# A nanobody against an archaeal transcription elongation factor

A leucine in one of the target's loops meets four nanobody side chains at once, two from the framework and two from CDR3. Beside it run the strands that form most of the site. The target is a transcription elongation factor, or one domain of it, from an unclassified Candidatus Bathyarchaeota.

Target: MGRRRRKVVKIVKKKLPVFFLCPRCGKNAVRVIMNKKLGRASVICGFCNLSASFEISPTMAPVDAYCLFVDNYYGMGGHEEVAAREG

Starting nanobody: QVQLQESGGGLVQAGGSLRLSCAASGTTFSNYEMGWYRQAPGKEREFVAAILSTGITDYADSVKGRFTISRDNAKNTVYLQMNSLKPEDTAVYYCAVLEFLPDGYESDVYWGQGTQVTVSS

Co-folded model of the target and the binder:
């Protein structure tokens, strides 16, 4: 534990469960599971089993994968959905 | 503790088919995804196919329409049916299991030893 660790203990943070709103059933039951080394994320609703699996970039956070999941559910083609939202 | 055993590799002519199997053993892992990755000589390992416990699949673009992943949850086994094989499919194929811990979105990856697939022209 050298001087390069100015904090006494390196922060080892256990990640708390994060659940997101399911776009299909409305329950707070969507989990995002990521492995950045493999570049994979899995997104699953624990209540209704709506699910998807994606390739991801190393810089993505769980919320980014959740957003892809929601976009996939609504069938978004990107720019068209922005126009519809304005309507 | 988690052990993965691949089988089904071999030498096949272009246009042929092979079926890979991967049996997972271990009583303590929960997984949301099983999959296949491959590594050709001098190249980085690349994603091939994945299947969630829900049955949802994902494929690399290079294998879509030719490869089919499936799983038998009773046997804790994943399969990769490879049809219309091409010389560029030549690689060591690895089974992977992403084990997700009960407390959140942490994941560990378990790898098999690999099975060689060689596609000759």
């Amino acid at each position: 534990m050298g001087r390069r660790r100015r904090k006494v203990v390196k922060i080892v943070k256990k990640k708390l469960p994060v659940f997101f709103l399911c776009p299909r059933c409305g329950k707070n039951a969507v989990r995002v599971i990521m492995n950045k080394k493999l570049g994979r994320a899995s997104v699953i609703c624990g209540f209704c089993n709506l699910s998807a699996s994606f390739e991801i970039s190393p810089t993505m956070a769980p919320v980014d994968a959740y957003c892809l999941f929601v976009d996939n559910y609504y069938g978004m083609g990107g720019h068209e959905e922005v126009a519809a939202r304005e309507g | 503790q988690v052990q993965l055993q691949e089988s089904g590799g071999g030498l096949v002519q272009a246009g042929g088919s092979l079926r890979l199997s991967c049996a997972a053993s271990g009583t303590t892992f929960s997984n949301y995804e099983m999959g296949w990755y491959r590594q050709a000589p001098g190249k980085e390992r690349e994603f091939v196919a994945a299947i969630l416990s829900t049955g949802i699949t994902d494929y690399a673009d290079s294998v879509k329409g030719r490869f089919t992943i499936s799983r038998d949850n009773a046997k804790n086994t994943v399969y990769l049916q490879m049809n219309s094989l091409k010389p560029e499919d030549t690689a060591v194929y690895y089974c992977a299991v992403l084990e997700f811990l009960p407390d959140g979105y942490e994941s560990d990856v378990y790898w098999g030893q690999g099975t060689q697939v060689t596609v000759s022209s």

Structures and binding changes are all computed, reflecting how a model judges each variant's interface, and none is measured. Numbering runs sequentially along each chain, without an antibody scheme. Each variant mutates the working design, the best nanobody so far.

## CDR contacts along the strands

The first variant combines L52G and S107I. In CDR2, Leu52 rests against the target's Ala52 and Ser53, while Ser107 in CDR3 hydrogen-bonds to the target's Met34 backbone and Asn35. A much weaker binder is expected, and the model cannot place it reliably. Losing either the packing or the hydroxyl could be responsible.

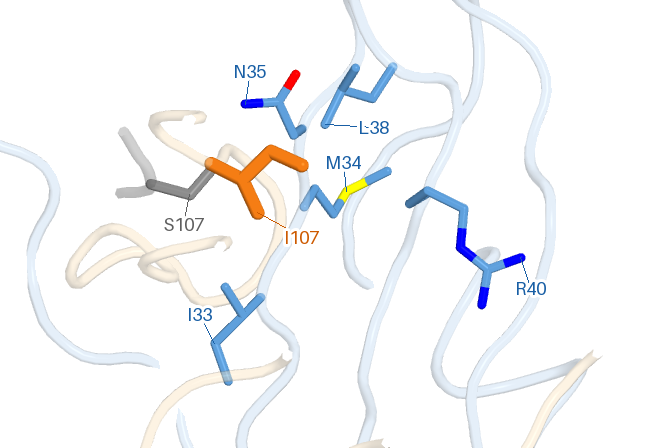
S107I near target Ile33, Met34, Asn35, Leu38 and Arg40, overlaid on the earlier pose, with the old side chain gray, the new one orange and target residues blue. In every panel, a dashed line is a polar contact in that particular model; the description keeps to bonds found in a majority of the models.

Next, S107D changes the same serine, and E33Y replaces a CDR1 glutamate that forms a salt bridge with target Arg40 and hydrogen-bonds to Ser42 and Ser53. Predicted binding is far weaker, with no dependable pose. Both mutations disturb polar contacts, and their effects cannot be separated here.

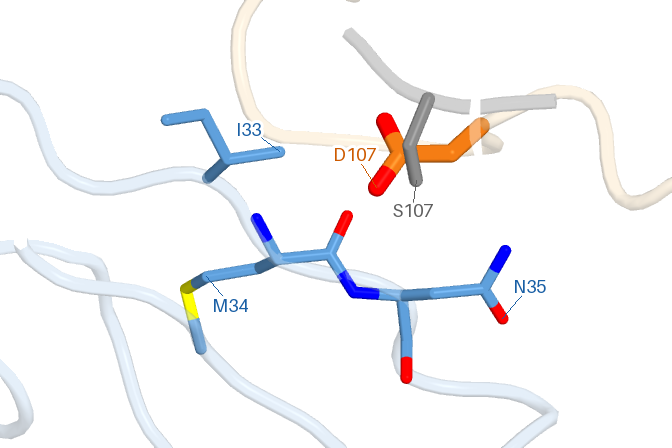
S107D overlaid on the earlier pose, beside target Ile33, Met34 and Asn35.

S107Q comes with D58L, at a CDR2 aspartate that pairs with target Arg40 and touches Ser53. This too is expected to be a much weaker binder, its position uncertain. Leucine cannot keep the salt bridge, and glutamine may be too long for serine's hydrogen bonds. The starting design stays.

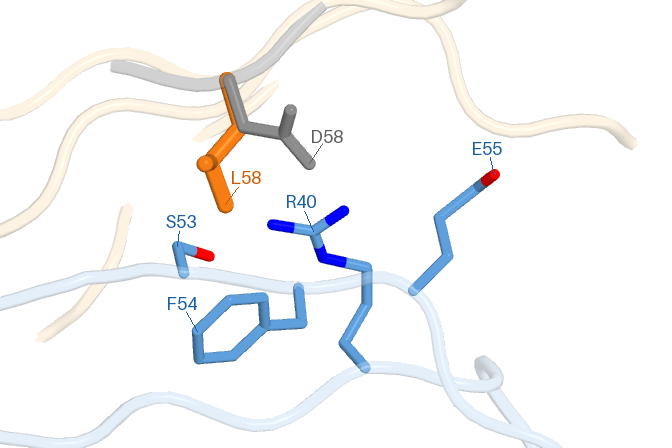
D58L overlaid on the earlier pose, near target Arg40, Ser53, Phe54 and Glu55.

## CDR3 and neighboring CDR2

P102E and D103L alter two CDR3 residues at the fringe: Pro102 grazes target Arg31, and Asp103 grazes Lys14 and Lys15. The prediction is a far weaker binder without a settled pose. Such light contacts hardly explain this, though proline and aspartate may help shape the loop.

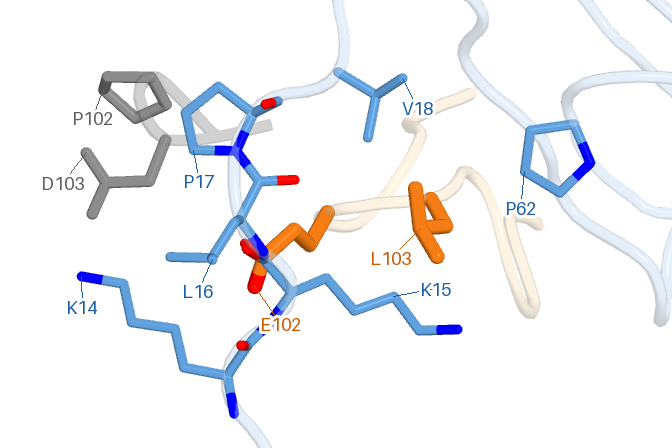
P102E and D103L overlaid on the earlier pose, near target Lys14 to Val18 and Pro62.

F100I and G104Q follow. Phe100 lies against target Ile33, and Gly104 only brushes Arg31. The pair is expected to make a stronger binder and becomes the working design. Ile100 keeps the Ile33 contact, and Gln104 skims target Val32 and Ile33. The binder's Tyr105 gains a hydrogen bond to the target's Leu16 backbone, while its Ser107 loses the one to Met34. CDR3 may sit differently, but neither mutation can be credited alone.

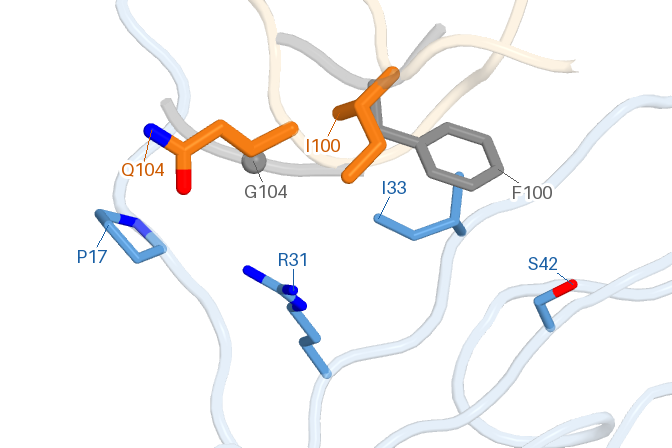
F100I and G104Q with target Pro17, Arg31, Ile33 and Ser42.

I100F restores the phenylalanine facing target Ile33, alongside I56T, where isoleucine touches target Ser51. Expected binding is stronger again, and both are carried forward. Phe100 still meets Ile33, while Thr56 keeps the Ser51 packing, adds a hydrogen bond to it and reaches target Ala52. A hydroxyl plausibly suits this polar spot, although the reversion may contribute.

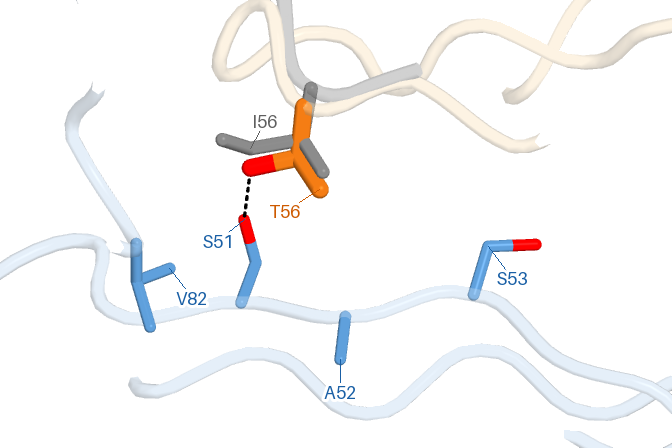
I56T with target Ser51, Ala52, Ser53 and Val82.

F100M and V109E change the residues covering target Ile33 and Leu38, respectively. The result is expected to be a much weaker binder, and no trustworthy complex emerges. A charge against Leu38 is a likely cost, but flexible methionine could share the blame.

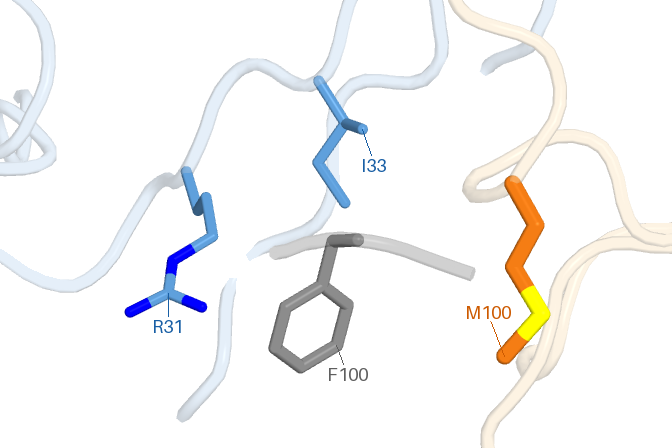
F100M overlaid on the earlier pose, beside target Arg31 and Ile33.

L98Y enlarges another residue lying against target Leu38. Here the model expects a weaker binder. Tyrosine keeps Leu38, reaches target Ile33 and hydrogen-bonds to Ser42, but the binder's Glu33 loses its own bond to that serine. The ring may gain contacts at its neighbors' expense.

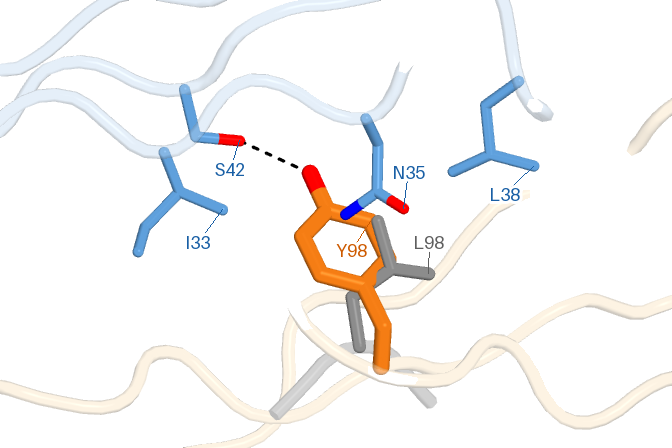
L98Y with target Ile33, Asn35, Leu38 and Ser42.

Y105W and V109I both add bulk. Tyr105 sits against target Pro17, Val18 and Pro62, with a backbone hydrogen bond to Met34, and Val109 meets Leu38. The variant is predicted to bind more weakly and is set aside. Tryptophan trades Pro17 for Phe20, and isoleucine keeps Leu38. The binder's Leu52 and Asp58 both lose target Ser53, perhaps because extra bulk shifts the nanobody.

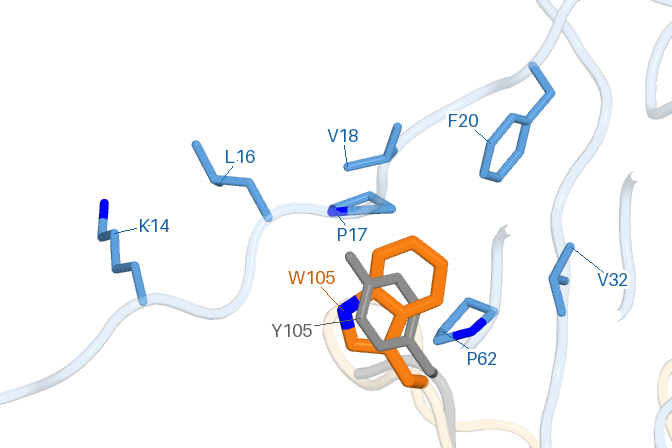
Y105W with target Lys14, Leu16, Pro17, Val18, Phe20, Val32 and Pro62.

## CDR1

E33Y now appears alone, replacing a glutamate that in the working design hydrogen-bonds to target Ser42. Expected binding is far weaker. Tyrosine leans on target Leu38 instead, and the binder's Ser107 loses a hydrogen bond to Asn35. The ring seems a poor substitute in this polar patch, which could also account for the earlier E33Y and S107D result.

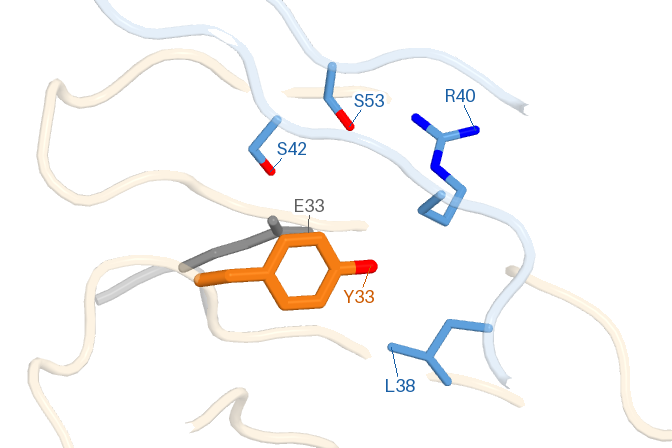
E33Y with target Leu38, Arg40, Ser42 and Ser53.

S30R changes a serine that has no lasting contact with the target. A stronger binder is expected, and Arg30 joins the working design. The arginine makes no steady contact either, but the binder's nearby Tyr32 gains packing against target Ile33, Ser42 and Ile44. The benefit is probably indirect, through the way CDR1 sits.

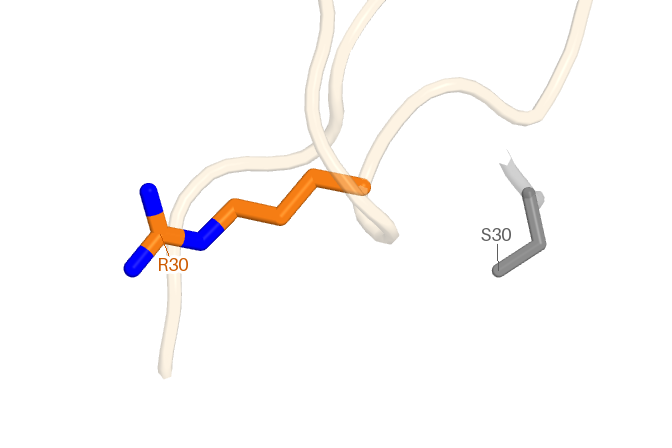
S30R, with the old binder overlaid on the new pose and no target residue close enough to draw.

## CDR2 and the flanks of CDR3

Y59V shortens a CDR2 residue that also lacks a regular target partner. Expected binding is about the same, so Tyr59 stays. Valine finds no partner either, suggesting a tolerant position, and a new bond from the binder's Gln104 backbone to target Arg31 brings no evident benefit.

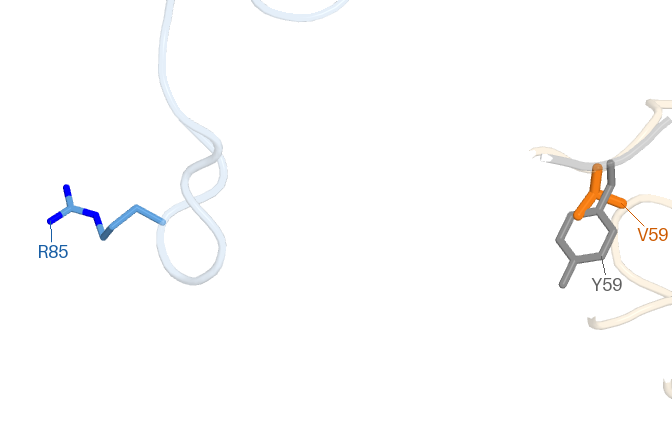
Y59V with target Arg85.

D58R and Y59R change that tyrosine and the aspartate paired with target Arg40. The variant is expected to be neither a stronger nor a weaker binder, and is not kept. Both arginines reach the target's C-terminal tail: Arg58 touches Gly87 near the like-charged Arg85, while Arg59 meets Glu86 and forms a backbone hydrogen bond with Gly87. The binder's Glu33 takes over the Arg40 salt bridge, which may compensate.

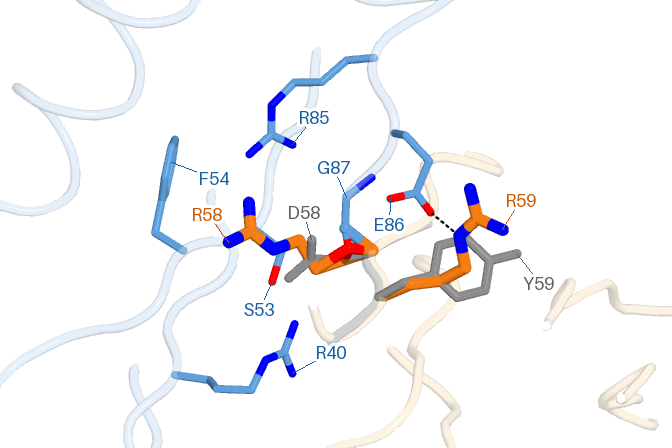
D58R and Y59R with target Arg40, Ser53, Phe54, Arg85, Glu86 and Gly87.

T56G removes the side chain that touches and hydrogen-bonds to target Ser51. The model expects a much weaker binder. Glycine scarcely reaches Ser51, and the binder's Tyr32 loses target Ile33, Ser42 and Ile44, even as its Glu33 gains Arg40 and Ser53. Threonine likely anchors this edge through both shape and hydroxyl.

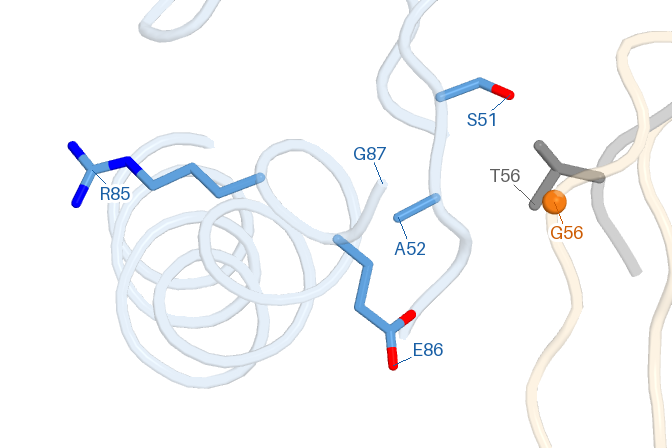
T56G with target Ser51, Ala52, Arg85, Glu86 and Gly87.

L101T is paired with S107I. Leu101 just brushes target Arg31, whereas Ser107 bonds to Met34 and Asn35 through both backbone and side chain. Far weaker binding is predicted, with no reliable placement, and the working design stands. Every variant replacing Ser107 has lost a dependable pose, which points to the small hydroxyl side chain, though each carries a second mutation.

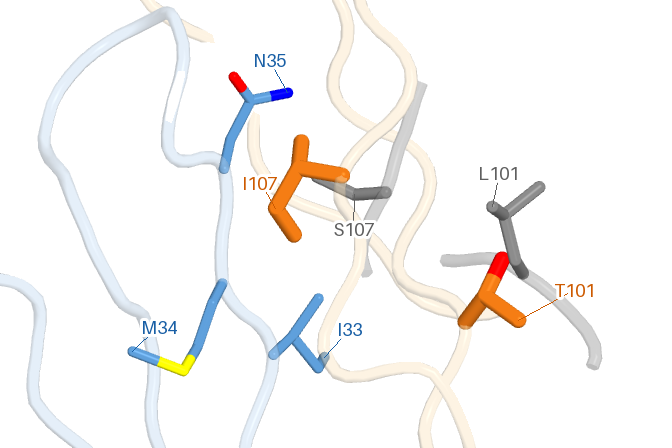
S107I and L101T overlaid on the earlier pose, near target Ile33, Met34 and Asn35.

L52V shortens a leucine that spans target Ser42, Ile44, Ala52 and Ser53. This is expected to be a much weaker binder and is dropped. Valine reaches only target Ser51 and Ala52, and the binder's Thr54 loses packing on Asn49 and Ser51. Leucine's length seems necessary to bridge the two strands, consistent with the earlier L52G variant.

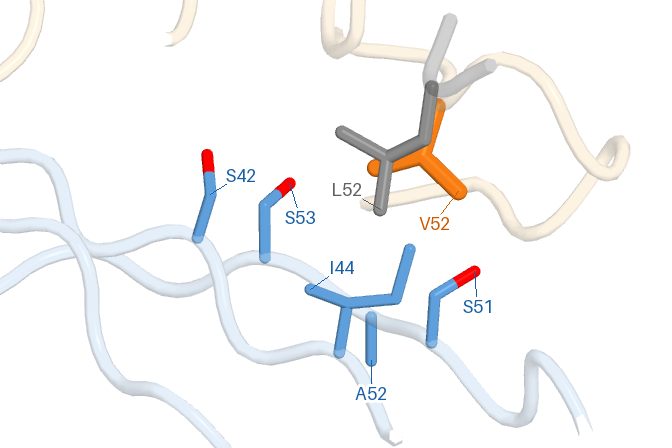
L52V with target Ser42, Ile44, Ser51, Ala52 and Ser53.

## The whole interface

The best design carries S30R, I56T and G104Q. It is expected to be a much stronger binder than the starting nanobody, and its interface is modelled with confidence.

Final nanobody: QVQLQESGGGLVQAGGSLRLSCAASGTTFRNYEMGWYRQAPGKEREFVAAILSTGTTDYADSVKGRFTISRDNAKNTVYLQMNSLKPEDTAVYYCAVLEFLPDQYESDVYWGQGTQVTVSS

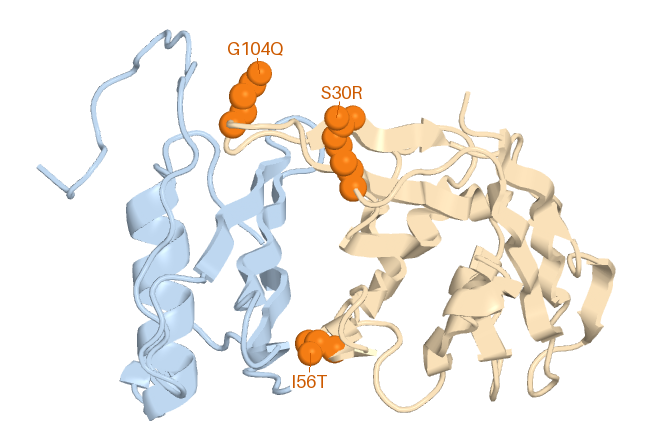
The final complex, with the target pale blue, the binder pale orange and side chains that differ from the start as orange spheres.

The predictions favor uncharged cover for the target's hydrophobic residues. The binder's Tyr37, Leu98, Val109 and Trp111 surround target Leu38, its Tyr32 and Phe100 cover target Ile33, and its Tyr105 meets target Val18, Val32 and Pro62. At binder position 52, they favor leucine's reach across the strands.

For the polar spots, they favor Glu33 facing target Ser42, Thr54 and Thr56 at target Ser51, and probably Ser107 against target Met34 and Asn35. Target Arg40 pairs with the binder's Asp58, although Glu33 can apparently stand in. Arg30 appears to help indirectly, and Gln104's own contribution is unresolved.

The predictions argue against shrinking binder positions 52 or 56 and against tyrosine at 33 or 98. On evidence from paired mutations only, they also discourage replacing Ser107, altering Pro102 and Asp103, adding bulk at 105 and 109, or placing a charge against target Leu38.